# Mutations in a nanobody designed against BAF nuclear assembly factor 1

Target, BAF nuclear assembly factor 1: MCCARNSTACTALTLSNQAKYFTGVVVFDSKETMSSTSQKHKDFVAEPMGEKPVMALAGIGEVLGKRLEDKGFDKAYVVLGQFLVLKKDEELFRDWLKDTCGANVKQQGDCYGCLKEWCDAFL

Starting nanobody, numbered sequentially along the chain: QWQLVESGGGLVQAGGSLRLSCTASGFTFSGSFLGWYRQTAGNEREWVAFILPNGITYYADSVKGRFTISRDNAKNTVYLQMNSLKPEDTAVYYCAALPLYREDYPGGGGKYWGQGTPVTVSS

Folding the sequences together gives this model.
Amino acid sequence: MCCARNSTACTALTLSNQAKYFTGVVVFDSKETMSSTSQKHKDFVAEPMGEKPVMALAGIGEVLGKRLEDKGFDKAYVVLGQFLVLKKDEELFRDWLKDTCGANVKQQGDCYGCLKEWCDAFL
Amino acid sequence: QWQLVESGGGLVQAGGSLRLSCTASGFTFSGSFLGWYRQTAGNEREWVAFILPNGITYYADSVKGRFTISRDNAKNTVYLQMNSLKPEDTAVYYCAALPLYREDYPGGGGKYWGQGTPVTVSS
């Protein structure tokens, strides 16, 4: 097997997990539009969040992270607190994120999905 | 293993005050979200207040200005000071903990609950 194919790709099949599919894929089709979940998302939902910075959340890069930090949301768990206060409601959370740090529609969805999946795994 | 024990409930007249306590045993209390929920007969549990590991607090709109959550990490205890009580505050109050660190999950994930302490506010 060619390393190049796998090591640079770093293994598509890695994960075999629930996926049975993974493969990257499969995730059936419903996701074909957005393709796969980012590595940042996967890393975040793989373990309890601890003291991870707010930038560890999918969808939250350096710019949005700084804006959130400036308003007191410096750890991912502070954003989780807000998510729980909003009862995990997708629309309310997306609107809050937009109003608070200017997240666009994709960033809102990425962050919401990341927190929801984390909660599904650990709550 | 976590254990949460609530106390301090009882019967009180409208306008009165009660202080609920919840003592945890087991892992470190300071690294967890701690909160209070309440439930009336036939309804789902309703969130009341959270306190985060960094001390930030959140309150449901129905209790803002009347209830104060606090924690004493040396005693592994979270408190809910309830002032200006109304008959609508009548419920069973539950303490909850959401751990954030891997060592707090050796026996299973998810939110931990106490057994509840009833509060009745008479008019």
């Amino acid at each position: 097997m060619c390393c190049a194919r796998n090591s640079t790709a770093c293994t598509a099949l890695t994960l075999s997990n629930q996926a049975k599919y993974f493969t990257g894929v499969v995730v059936f089709d419903s996701k074909e539009t957005m393709s796969s979940t980012s590595q940042k998302h996967k890393d975040f939902v793989a373990e309890p969040m601890g003291e991870k910075p707010v930038m560890a959340l999918a969808g939250i890069g350096e710019v949005l992270g700084k804006r959130l930090e400036d308003k007191g949301f410096d750890k991912a768990y502070v954003v989780l607190g807000q998510f729980l206060v909003l009862k995990k409601d997708e629309e309310l959370f997306r609107d809050w994120l937009k109003d608070t740090c200017g997240a666009n529609v994709k960033q809102q969805g990425d962050c919401y999905g990341c927190l929801k999946e984390w909660c599904d795994a650990f709550l | 293993q976590w254990q949460l024990v609530e106390s301090g409930g009882g019967l009180v007249q409208a306008g009165g005050s009660l202080r609920l306590s919840c003592t945890a045993s087991g892992f470190t209390f300071s690294g967890s979200f701690l909160g209070w929920y309440r439930q009336t007969a036939g309804n789902e549990r309703e969130w009341v207040a959270f306190i985060l590991p960094n001390g930030i607090t959140y309150y449901a709109d129905s209790v803002k200005g009347r209830f104060t959550i606090s924690r004493d990490n040396a005693k592994n205890t979270v408190y809910l000071q309830m002032n200006s009580l109304k008959p609508e505050d009548t419920a069973v109050y539950y303490c909850a903990a959401l751990p954030l660190y891997r060592e707090d999950y050796p026996g299973g994930g998810g939110k931990y609950w106490g057994q509840g302490t009833p509060v009745t506010v008479s008019s």

All structures and binding outcomes here were computed predictions, not measurements.

Trial 1. F33I and L52F were made in the starting nanobody, the first incumbent. F33 in CDR1 had packed against target Y77, L80, G81 and L84, and L52 in CDR2 against target Y77 and V78. Predicted affinity showed a steep decline from the incumbent. The variant could not be placed reliably, leaving the role of each mutation unclear, and both were dropped.

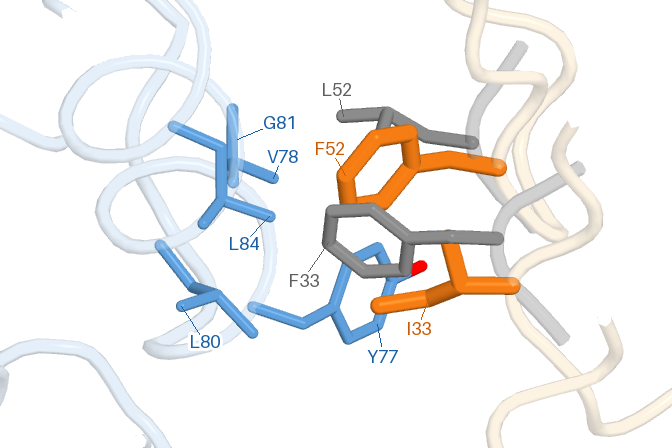
F33I and L52F near target Y77, V78, L80, G81 and L84, with old side chains gray, new ones orange and target residues blue. The close-ups each come from a single predicted structure, whose polar contacts are dashed; only those that persist from model to model count as bonds in the text.

Trial 2. Y105R and K111F changed CDR3, where Y105 had rested on target P48 and F122 and K111 had grazed target L123. Relative to the incumbent, the pair greatly strengthened the modelled association and was kept. R105 still met target P48 and hydrogen-bonded to the F122 backbone, F111 packed against target L123, and binder L98 gained contact with target W118. Either the hydrogen bond or the added nonpolar contact could have helped.

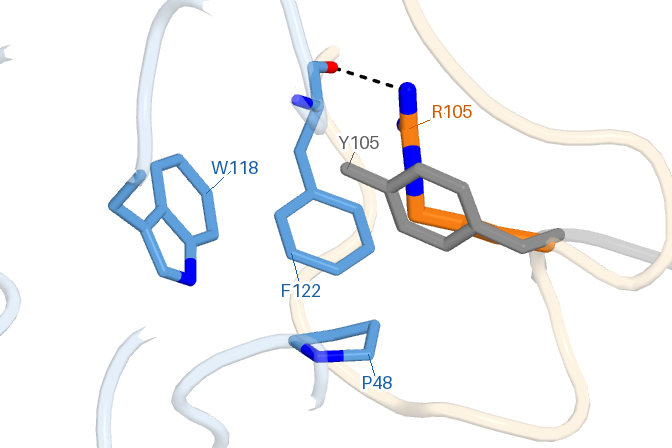
Y105R beside target P48, W118 and F122.

Trial 3. L52F alone enlarged the CDR2 leucine that lay against target Y77 and V78. The mutation seemed to hurt predicted binding badly and was set aside. No dependable pose emerged, so contacts could not explain why the ring fared poorly in this background.

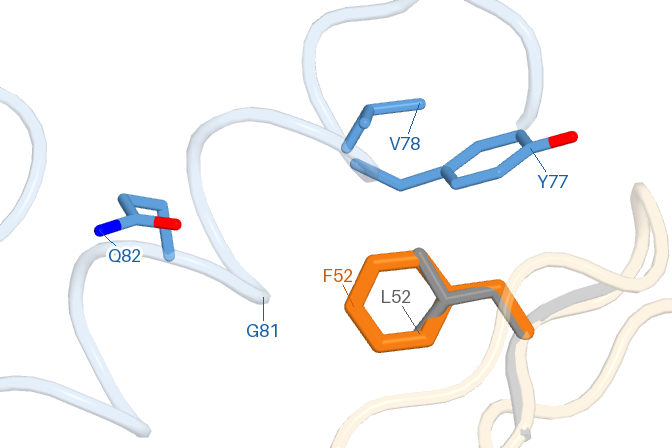
L52F overlaid on the earlier design's pose, with target Y77, V78, G81 and Q82.

Trial 4. F50G in CDR2 accompanied R102G, R105P and G109Y in CDR3. F50 had contacted target L84, R102 had formed a salt bridge with target E47, R105 had bonded to the target F122 backbone, and G109 had skimmed target A121 to L123. The call was that predicted binding went far down, and the incumbent stayed. The variant had no reliable pose. Removing an aromatic ring and two arginines at once may have cost too much, but no single mutation could be blamed.

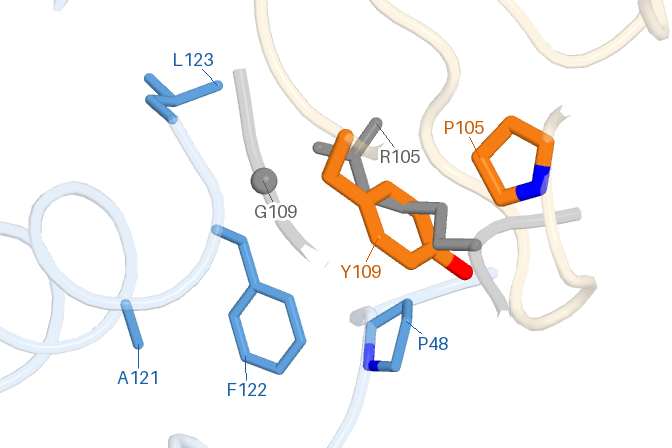
G109Y and R105P near target P48, A121, F122 and L123.

Trial 5. L100T and Y101L altered neighbors in CDR3. L100 had touched target Y77 and shared a backbone hydrogen bond with target G50, while Y101 had lain against target G50 and E51 and hydrogen-bonded to E51. Computed affinity turned out lower, and neither was kept. The pose shifted: L101 took over the G50 bond and met target M49, Y77 and W118, leaving T100 only glancing contacts. Binder L98, R102 and R105 lost their respective interactions with target W118, E47 and F122, which may have outweighed the new packing.

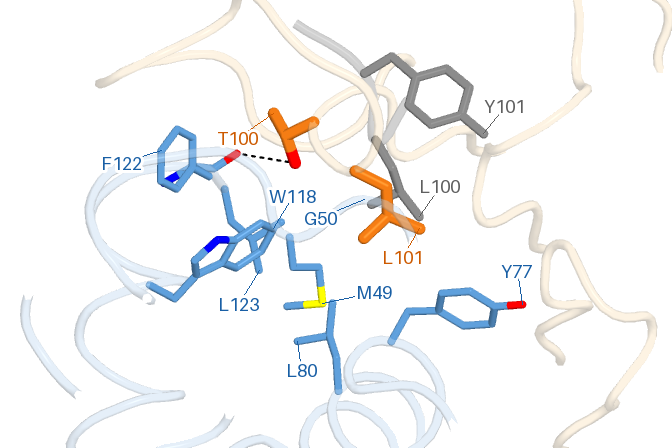
L100T and Y101L near target M49, G50, Y77 and W118, with the old binder overlaid on the new pose.

Trial 6. F50M and P53S replaced CDR2 residues that had rested on target L84 and Y77, respectively. In the modelled complex, the variant bound far less favorably than the incumbent and was discarded. Its placement was uncertain. Both mutations exchanged rings for more flexible residues, which might have loosened the fit against the target helix.

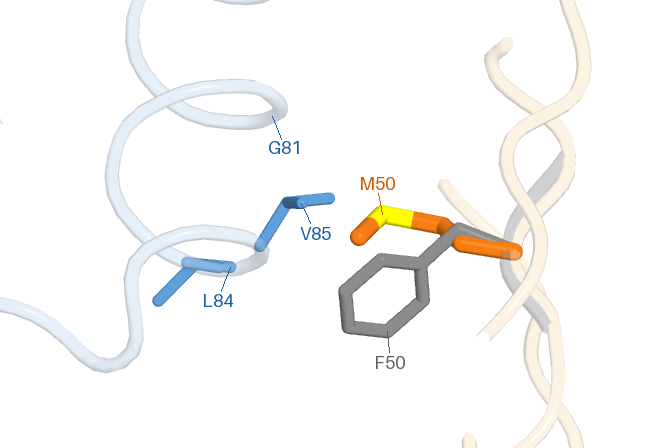
F50M overlaid on the earlier design's pose, with target G81, L84 and V85.

Trial 7. G109A and F111S were made late in CDR3, where G109 had brushed target A121 to L123 and F111 had packed against L123. Predicted affinity declined from the incumbent, which remained in place. A109 only grazed target A121, and S111 only target F122 and L123. Loss of the hydrophobic ring was a plausible cause, although the alanine could also have constrained the loop.

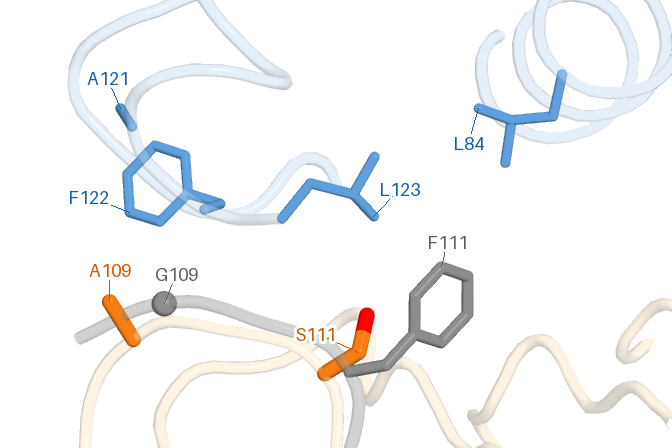
F111S and G109A near target L84, A121, F122 and L123.

Trial 8. F33I, L52F, Y58L and Y101G spanned all three CDRs. F33 and L52 had covered parts of the target helix from Y77 to L84, Y58 had touched target G81 and V85 and bonded to the V78 backbone, and Y101 had engaged target G50 and E51. Together they strengthened the predicted association, and all four were carried forward. F52 reached target G81 as well as Y77 and V78, while I33, L58 and G101 made only faint contact. Binder F50 gained target G81 and binder N54 a hydrogen bond to target D74. Binder F111 moved from target L123 to L84, and binder L98 left target W118. Given the earlier results for L52F, smaller side chains at 58 or 101 may have let the interface settle around the new ring, though no mutation was isolated.

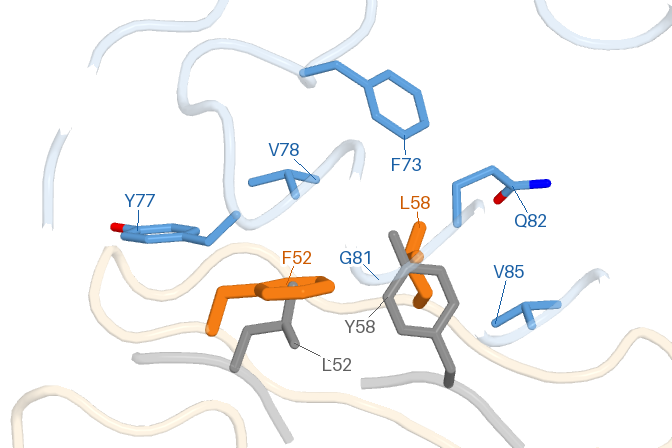
Y58L and L52F near target F73, Y77, V78, G81, Q82 and V85.

Trial 9. F50T, P53L and L58Q in CDR2 came with P106V in CDR3. F50 had sat on target G81 and V85, P53 on target Y77, and L58 lightly against target Q82, while P106 had no consistent contact. Binding was predicted to be sharply down, so the set was rejected. No trustworthy pose resulted. Lost packing along the target helix was one possible cause.

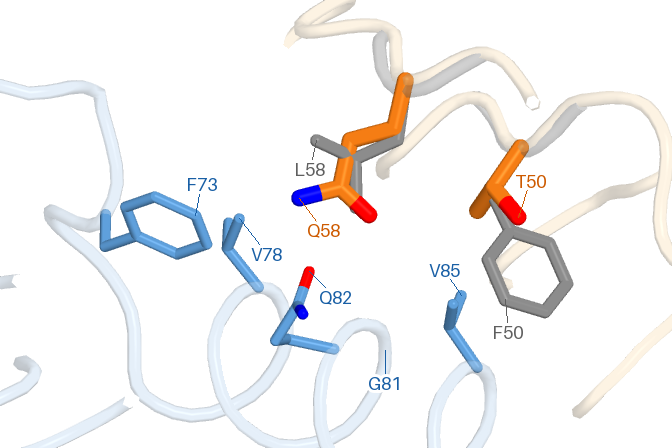
L58Q and F50T overlaid on the earlier design's pose, with target F73, V78, G81, Q82 and V85.

Trial 10. F50N and P106I changed the CDR2 ring over target G81 and V85 and the CDR3 proline that lacked a steady partner. Computed affinity turned out much lower, and the incumbent stood. The binder again had no clear placement. A polar amide probably suited this nonpolar patch poorly, although replacing the proline could also have reshaped CDR3.

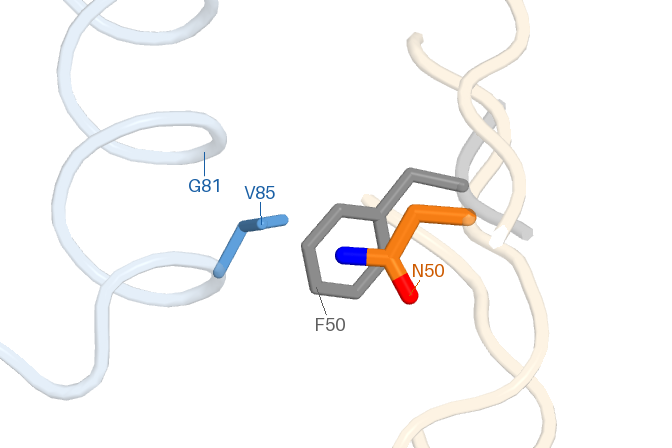
F50N beside target G81 and V85.

Trial 11. L98D put a carboxylate in place of the CDR3 leucine that packed against target L123. The modelled variant bound far less favorably than the incumbent and was dropped. D98 merely skimmed target L80, L84 and L123, and the bonds from binder L100 to target G50 and binder R102 to target E47 disappeared. A charge among three leucines likely gave up water without finding a partner.

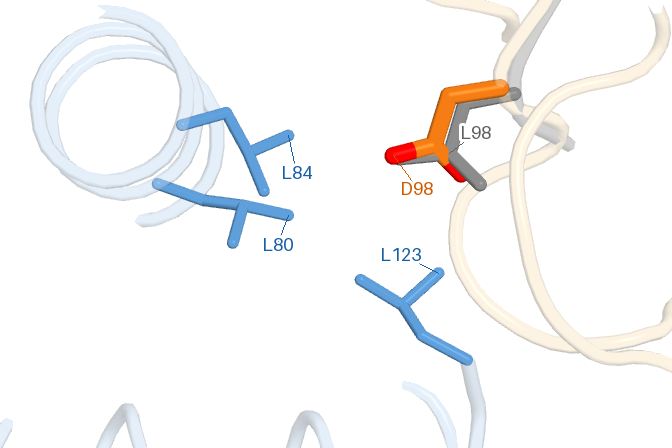
L98D among target L80, L84 and L123.

Trial 12. L98Y put an aromatic ring at the same CDR3 contact with target L123. Expected affinity fell far below the incumbent's, and leucine was retained. Y98 packed against both target W118 and L123, so the contacts did not explain the loss. Its bulk or its hydroxyl may have fitted poorly in a space suited to leucine.

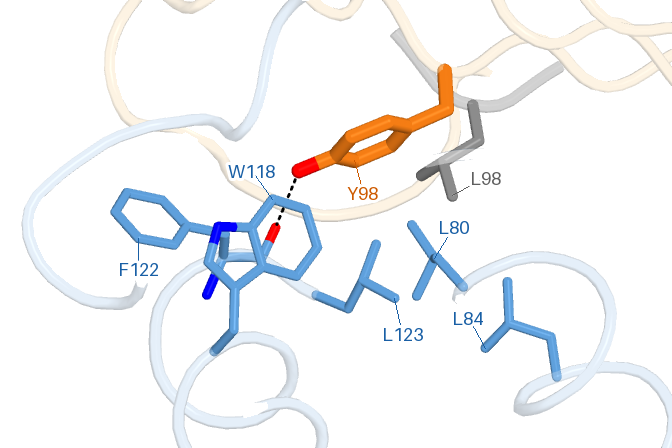
L98Y among target L80, L84, W118, F122 and L123.

Trial 13. G101E added an acidic side chain where the CDR3 glycine had brushed target P48. It strengthened the modelled association, and the variant became the incumbent. E101 only grazed target G50. Binder L58 gained packing against target F73, while binder L100 lost its backbone bond to target G50 and binder R102 its salt bridge to target E47. The benefit was probably indirect, perhaps through a change in loop shape.

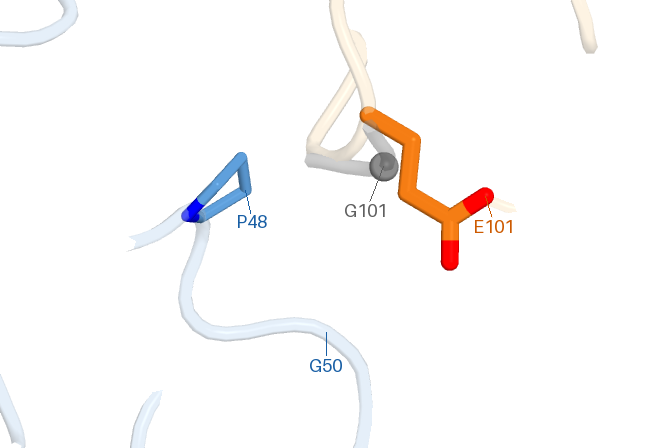
G101E near target P48 and G50.

Trial 14. N54S shortened a CDR2 residue that had hydrogen-bonded to target D74 and met target Y77 through both packing and a backbone hydrogen bond. The mutation appeared to hurt computed binding severely and was not kept. S54 retained only the backbone bond. Binder L58 left target F73, although binder L100 regained its bond to target G50. Serine was probably too short to engage D74 and cover Y77.

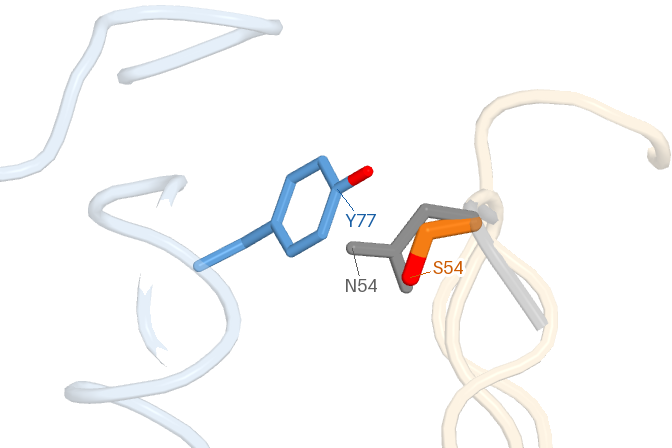
N54S beside target Y77, with the old binder overlaid on the new pose.

Trial 15. F52L restored the original CDR2 leucine where phenylalanine had covered target Y77, V78 and G81. The prediction put binding far down, so F52 stayed. L52 did not reach G81, and the pose shifted. Binder F50 lost target G81, binder N54 its bond to target D74, and framework E44 its salt bridge to target K87. New contacts with target L84, V85 and G50 did not compensate. In this background, the ring seemed to support the arrangement of the wider interface.

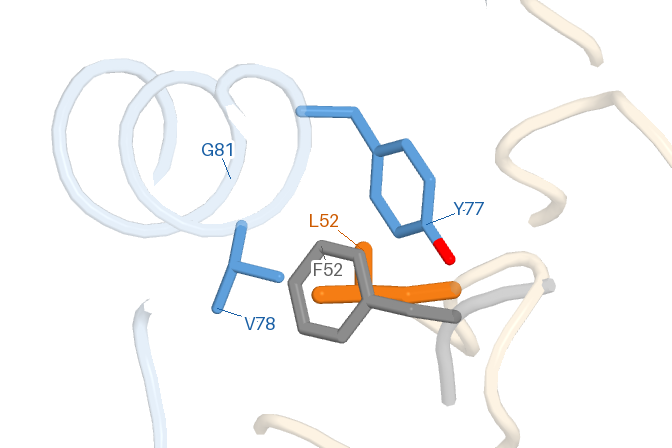
F52L beside target Y77, V78 and G81.

Trial 16. I33S, P53Y, L58V and R105F again involved every CDR. P53 had rested on target Y77 and L58 on target F73, while I33 had grazed target Y77 and L80, and R105 target A121 to L123. Predicted affinity turned out much lower, and none was adopted. With no credible pose, the effects of shrinking two side chains and introducing two aromatic rings could not be separated.

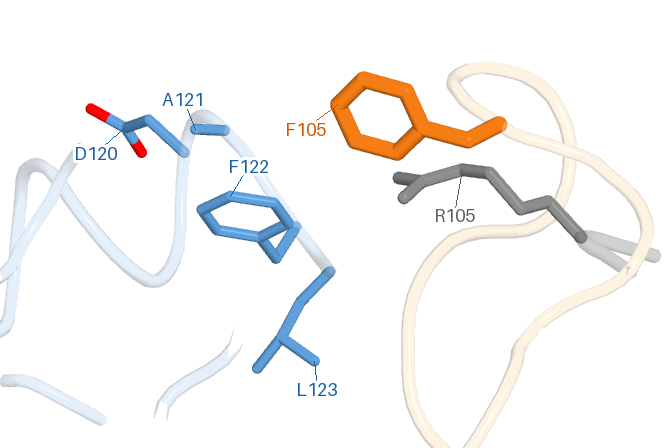
R105F overlaid on the earlier design's pose, with target D120, A121, F122 and L123.

Trial 17. R105Y returned tyrosine to the CDR3 position where arginine had lightly touched target A121 to L123. In the computed complex, the variant bound less favorably than the incumbent, so R105 remained. Y105 packed against target P48 and F122, and contacts alone did not account for the decline. Arginine's charge or flexibility may have better suited the end of the target chain.

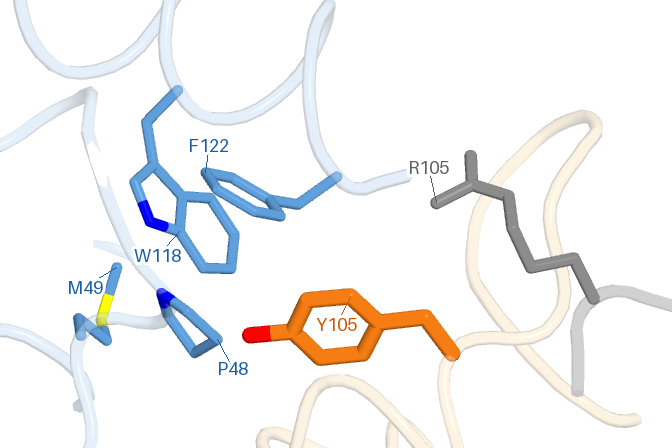
R105Y near target P48, M49, W118 and F122, with the old binder overlaid on the new pose.

The best design came from trial 13 and carried F33I, L52F, Y58L, Y101E, Y105R and K111F. It was predicted to bind far better than the starting nanobody, with a confidently modelled interface.

Final sequence: QWQLVESGGGLVQAGGSLRLSCTASGFTFSGSILGWYRQTAGNEREWVAFIFPNGITLYADSVKGRFTISRDNAKNTVYLQMNSLKPEDTAVYYCAALPLEREDRPGGGGFYWGQGTPVTVSS

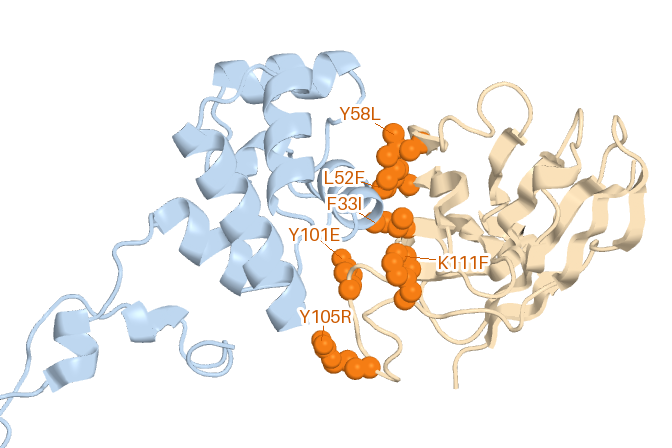
The final complex, with the target pale blue, the binder pale orange and side chains that differ from the start as orange spheres.

Overall, the predictions favored nonpolar cover of the target helix from Y77 to V85, supplied by binder W47, F50, F52, P53, L100 and F111, with binder L58 on nearby target F73. Single mutations gave the clearest preferences in the binder: phenylalanine over leucine at 52, asparagine over serine at 54 beside target D74 and Y77, and leucine over aspartate or tyrosine at 98 against target L123. The preference at 52 held only after the accompanying mutations of trial 8. Glutamate was favored over glycine at 101 and arginine over tyrosine at 105, despite little direct contact. The final interface also included a salt bridge from binder E44 to target K87 and a hydrogen bond from binder R102 to the target F122 backbone, neither tested in isolation.

The predictions argued against an acidic or bulky residue at binder position 98 and a shorter one at 54. Every variant that replaced binder F50 or P53 lacked a reliable pose, and the one that replaced F111 also fared worse. Those mutations always came with others, so keeping the three rings was a reasonable precaution rather than a demonstrated requirement.